Side-chain replacements in a nanobody against a Eubacteriales RNA-binding protein

The target, an RNA-binding protein from Eubacteriales: MALTSKQRAALRSAANTMDPVYQIGKGEIDDTLKQGIADCIAARELIKVKVLENSEYSAREAADILCEALDCECVQVIGRKFVLFKQKKKESAYTAVLAK

The starting binder, a nanobody: QVQLVETGGGLVQPGGSLRLSCTASGFTISKTNMRWVRQAPGKGLEWLSGIIGPRGYTTYADSVKGRFTISRDNAKNTLYLQMNSLQPDDTAVYFCAAPRPGGYFGSRGSREGAYWGQGTQVTVSS

The site centres on an acidic target helix bearing E61, D64, I65, E68 and A69, with loops nearby. Numbering is sequential along each chain, without an antibody scheme. All structures and binding changes here are computed, not measured. Each round modifies the incumbent, the best design so far, which stays unless a variant outranks it.

1. Problem: What does F105Y/E112G do to binding? Solution: It enhances predicted binding and becomes the incumbent. In CDR3, Y105 grazes target E73 as well as E68, while G112 gives up a faint contact with target A2. These small differences explain little, and this round cannot separate the replacements.

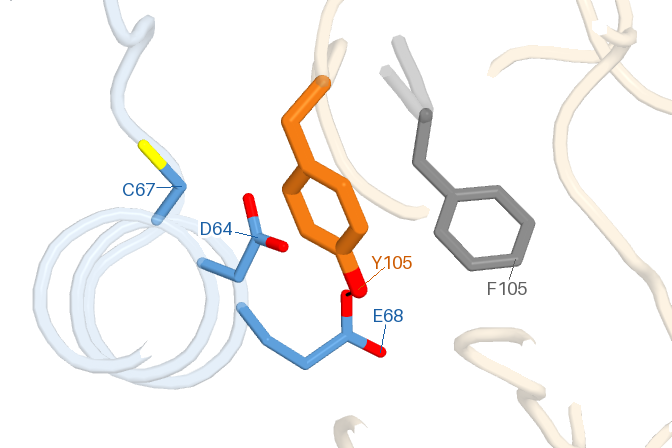
F105Y near target D64, C67 and E68, with the old binder laid onto the new pose (old side chain gray, new orange, target blue). Dashes in these pictures mark polar contacts in a single prediction; only those that persist from model to model count as bonds in the text.

2. Problem: Does N33S gain or lose affinity against the incumbent? Solution: It loses much predicted affinity. N33 in CDR1 hydrogen-bonds to target D64, which the shorter serine hardly reaches. Binder Y57 and T59 also lose packing on target I29 and A69, so the cost may be spread out.

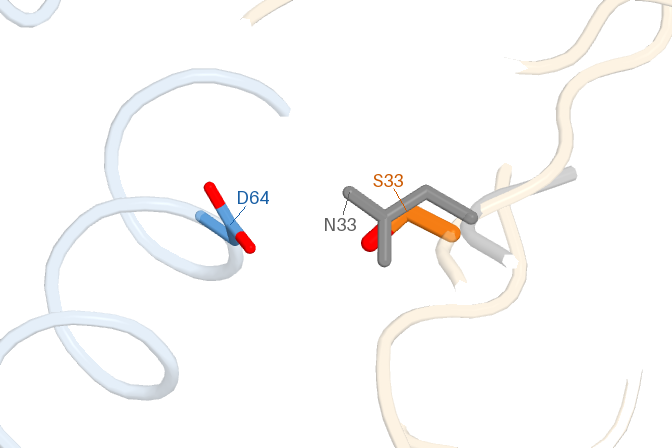
N33S beside target D64.

3. Problem: What is the impact of G112E on binding strength? Solution: Computed strength is about the same, and G112 stays. The restored glutamate hydrogen-bonds to the backbone of target A2, while binder N33 loses its bond to target D64. This reversal suggests that F105Y supplied the gain in round 1.

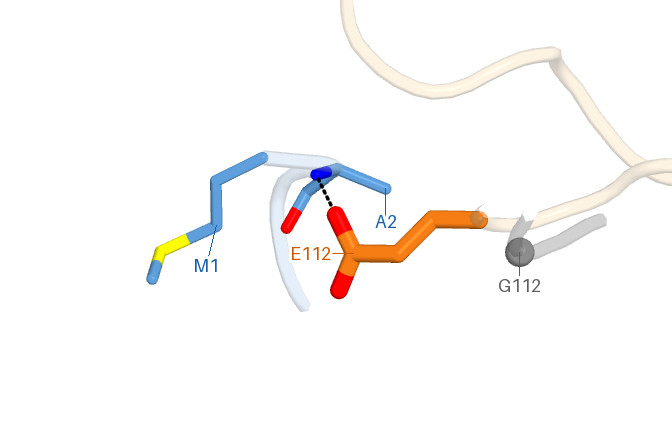
G112E near target M1 and A2.

4. Problem: Does binding get worse or better with G109L? Solution: Better, the model predicts, and L109 joins the incumbent. Neither residue touches the target steadily, so contacts do not explain the gain. Replacing a flexible glycine might restrain CDR3.

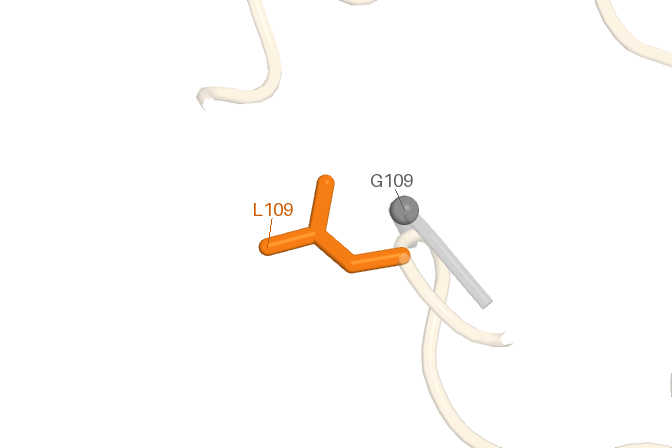
G109L, with no target residue close enough to draw.

5. Problem: What does R35K do to binding? Solution: It greatly impairs predicted binding. R35 in CDR1 lies against target E68 and forms a salt bridge with it, whereas lysine only brushes it. Positive charge alone seems insufficient without arginine's reach and broad guanidinium group.

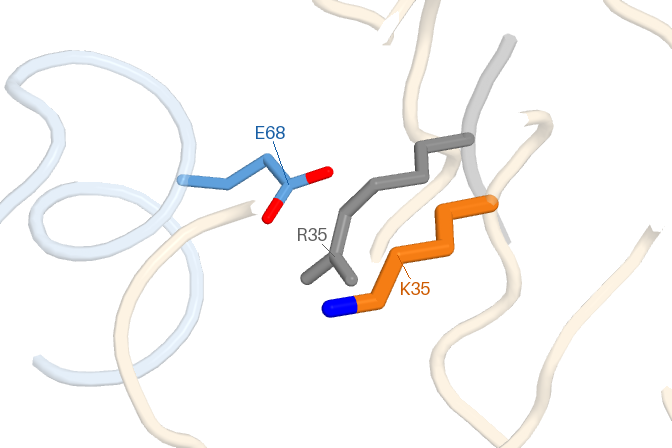
R35K beside target E68.

6. Problem: Does G112D gain or lose affinity? Solution: Neither; modelled affinity is roughly conserved. Like glycine, aspartate finds no lasting partner on the target, which fits a tolerant position.

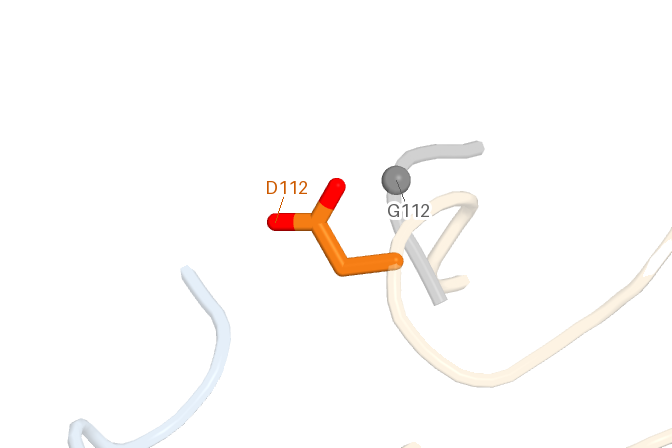
G112D, with no target residue within drawing range.

7. Problem: How does Y104M affect binding strength? Solution: Predicted strength is essentially unaffected. Y104 in CDR3 only skims target S5 and R8, so there is probably little to lose when methionine makes no stable contact.

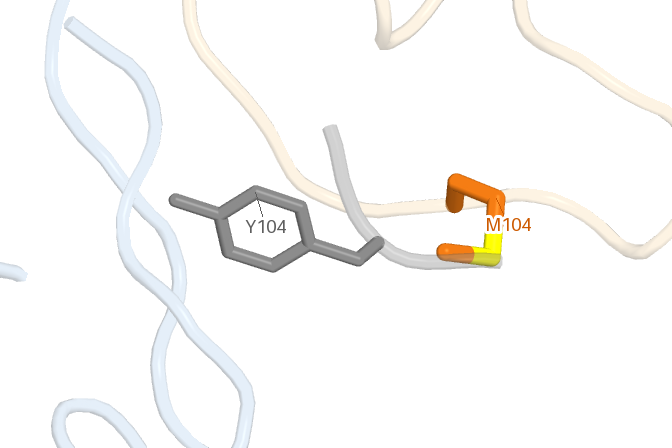
Y104M, with the old binder laid onto the new pose and no target residue near enough to show.

8. Problem: Is binding worse or better with Y104L? Solution: Most likely neither, by the prediction, so Y104 stays. Leucine trades the light contacts with target S5 and R8 for packing against C74 and V75. A new contact need not bring a net benefit.

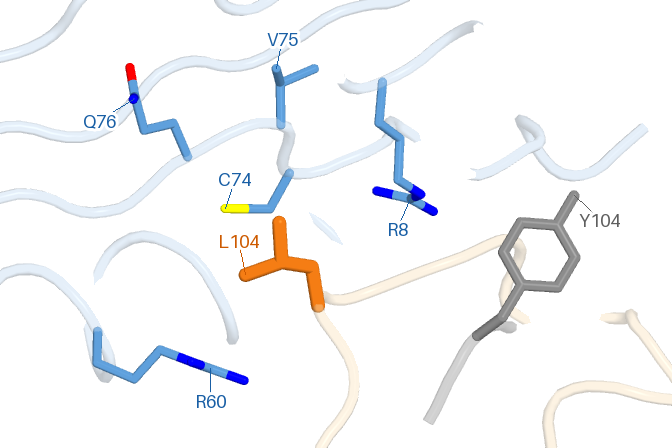
Y104L among target R8, R60, C74, V75 and Q76, with the old binder laid onto the new pose.

9. Problem: What does R35L/G50R do to binding? Solution: It severely impairs predicted binding. In the incumbent, R35 pairs with target E68, which G50 in CDR2 just reaches. The variant cannot be placed reliably, so its contacts are unknown. Leucine cannot form a salt bridge, and the new arginine apparently fails to compensate, though either replacement could be harmful.

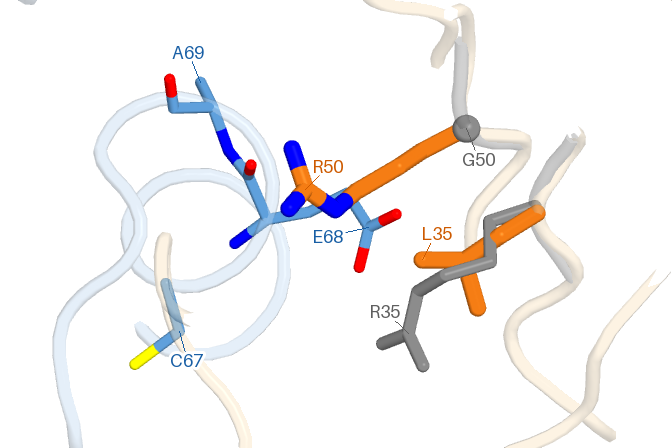
R35L/G50R near target C67, E68 and A69, with the variant laid onto the earlier design's pose.

10. Problem: Does T59W/S107V gain or lose affinity? Solution: It loses a great deal of computed affinity. In CDR2, W59 keeps threonine's packing on target E68 but not A69. In CDR3, V107 drops serine's faint contacts with target M1, D71 and E73. The binder shifts, and its W47 and I52 lose their hold on target E68. Tryptophan's bulk is a plausible cause, but valine may contribute.

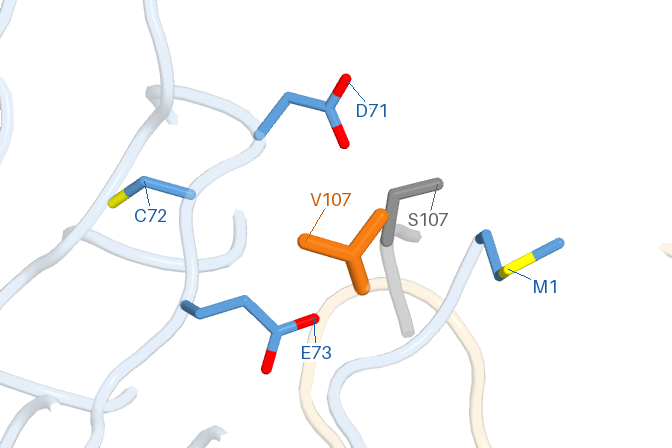
S107V near target M1, D71, C72 and E73.

11. Problem: What is the impact of Y104H/R108N on binding strength? Solution: Predicted strength falls sharply. R108 in CDR3 hydrogen-bonds to the backbone of target E68 and A69 and rests against D71. Asparagine keeps the E68 bond and a backbone bond to D71, but loses the A69 bond and the D71 packing. H104 merely grazes target R60. Earlier tolerance at binder position 104 points toward R108N as the cause, without isolating it.

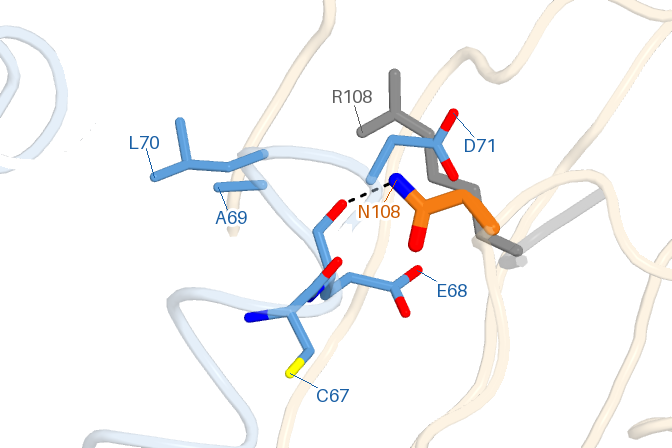
R108N beside target C67, E68, A69, L70 and D71.

12. Problem: Does binding get worse or better with Y105R? Solution: Better, as modelled, and R105 is carried forward. The side chain only exchanges a slight touch on target E73 for one on A2. The benefit may be indirect: the backbone of binder G106 now hydrogen-bonds to target E73, and binder Y57 settles against target K34.

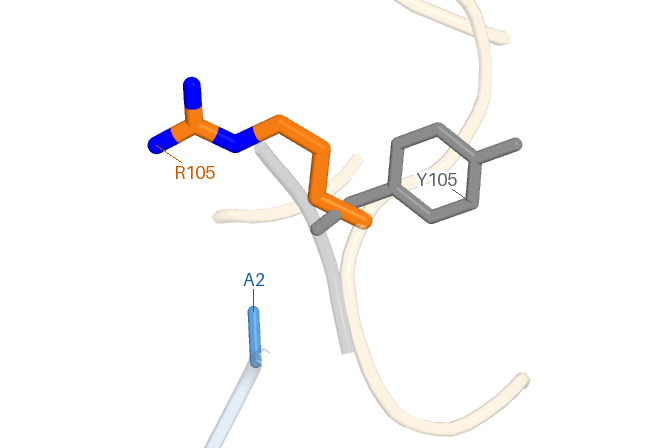
Y105R near target A2.

13. Problem: What does N33R/T59K do to binding? Solution: It strongly impairs predicted binding. N33 bonds to target D64 and T59 sits against target E68 and A69, but the variant has no dependable placement to compare. Long cationic side chains may crowd these positions despite the acidic surface, though neither can be blamed alone.

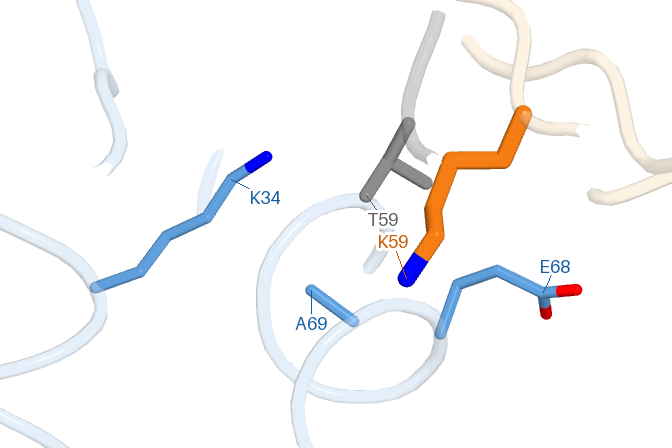
T59K near target K34, E68 and A69.

14. Problem: Does R35Y gain or lose affinity? Solution: It loses heavily in predicted affinity. Tyrosine scarcely meets target E68, the salt bridge disappears and the binder shifts, losing contacts with target K34, A69 and E73. As with lysine, the result suggests a specific need for arginine.

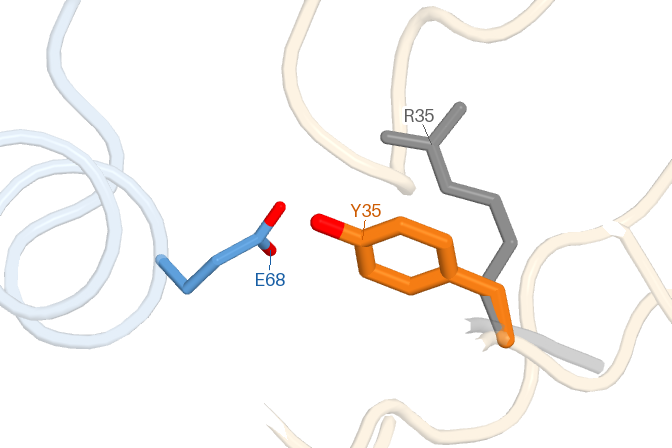
R35Y beside target E68, with the old binder laid onto the new pose.

15. Problem: How does I52P affect binding strength? Solution: Computed strength decreases greatly. I52 in CDR2 lies across target D64, I65 and E68, while proline retains only I65. The binder moves, and its Y57 loses hydrogen bonds to target I29 and K34 despite finding new packing nearby. Proline probably covers too little of the helix and may distort the backbone.

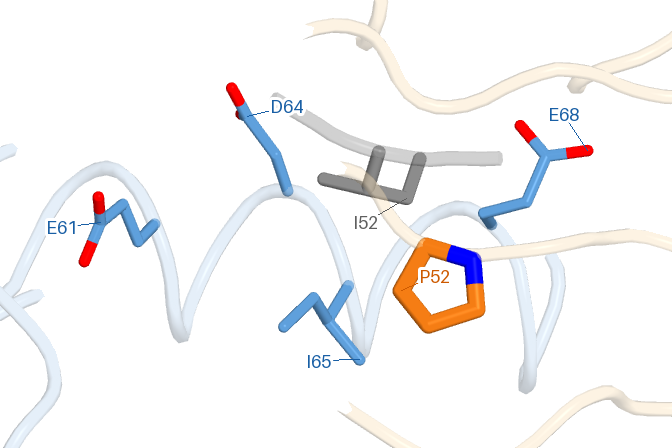
I52P facing target E61, D64, I65 and E68.

16. Problem: Is binding worse or better with S107I? Solution: Worse, according to the prediction. Serine lightly touches target D71, whereas isoleucine presses against target A2 and E73. Backbone hydrogen bonds from binder G106 and R108 to target E73 and D71 vanish, and binder R105 approaches the like-charged target R60. These costs appear to outweigh the added packing.

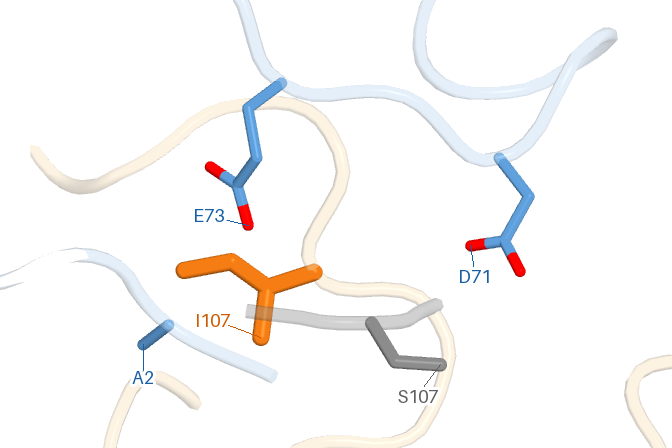
S107I near target A2, D71 and E73.

17. Problem: What does R55G do to binding? Solution: It leaves predicted binding about unchanged, and R55 stays. Glycine gives up this CDR2 arginine's salt bridges to target E56 and E61 and its packing on target E56 and Y57. Exposed salt bridges may be worth little, or new contacts from binder Y104 to target D64, C67 and E68 may compensate.

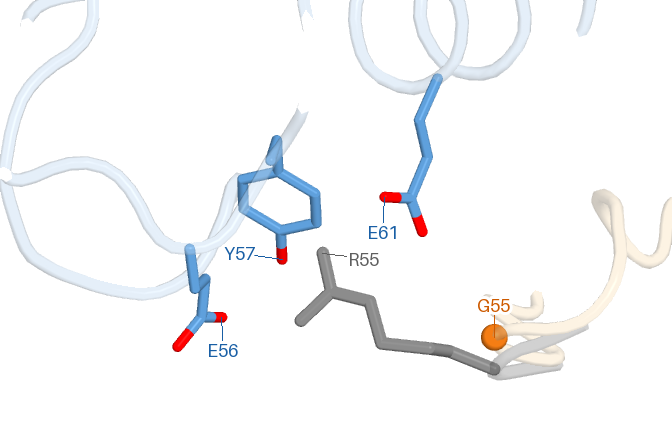
R55G near target E56, Y57 and E61.

18. Problem: Does Y57A in the binder gain or lose affinity? Solution: It loses predicted affinity. This CDR2 tyrosine nestles against target I29, K34 and I65, hydrogen-bonding to K34 and the I29 backbone. Alanine keeps only the I65 contact, presumably because it lacks both ring and hydroxyl.

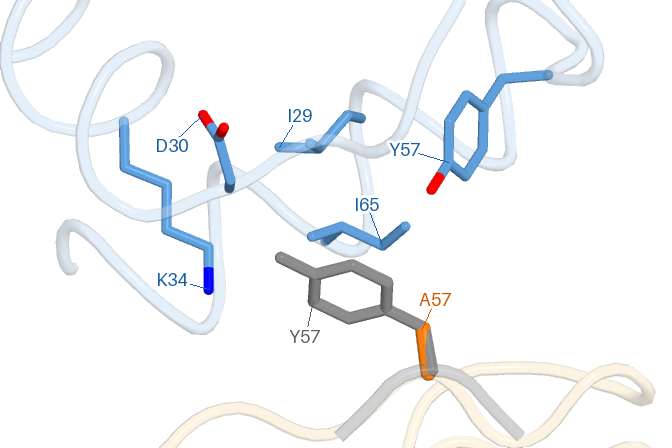
Binder Y57A among target I29, D30, K34, Y57 and I65.

The best design is the incumbent from round 12. It differs from the start by F105R/G109L/E112G, is predicted to bind far better, and has a confidently modelled interface.

Its sequence: QVQLVETGGGLVQPGGSLRLSCTASGFTISKTNMRWVRQAPGKGLEWLSGIIGPRGYTTYADSVKGRFTISRDNAKNTLYLQMNSLQPDDTAVYFCAAPRPGGYRGSRLSRGGAYWGQGTQVTVSS

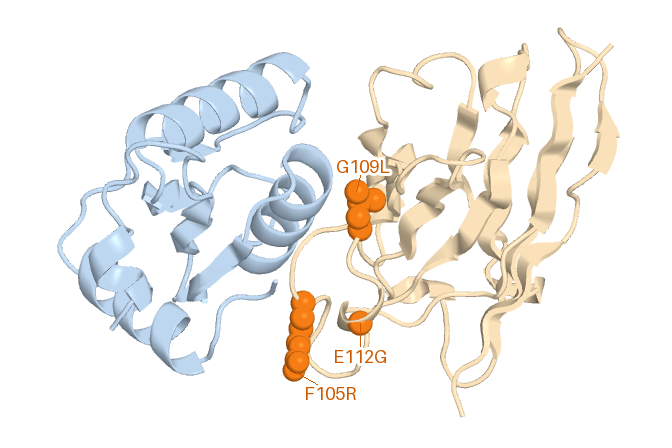
The whole final complex, target pale blue and binder pale orange, with side chains that differ from the start as orange spheres.

What does this target want from a binder? The predictions favor surrounding target E68, with arginine at binder position 35 for the salt bridge, isoleucine at 52 across the helix and, probably, compact threonine at 59. On the binder's flanks they favor N33 facing target D64, Y57 for packing and hydrogen bonds, and most likely R108 reaching the backbone at the helix's end. Framework W47 and K65 contact target E68 and D31 respectively, but are untested.

The predicted gains lie in CDR3, where R105 and L109 are favored despite little direct contact, while binder positions 55, 104 and 112 tolerate the single replacements tried. The predictions argue against substituting R35, even with lysine, shrinking N33 or Y57, and putting proline at 52. Branched hydrophobic residues at 107 also fare poorly, as do large residues at 59, although those are tested only in pairs of replacements.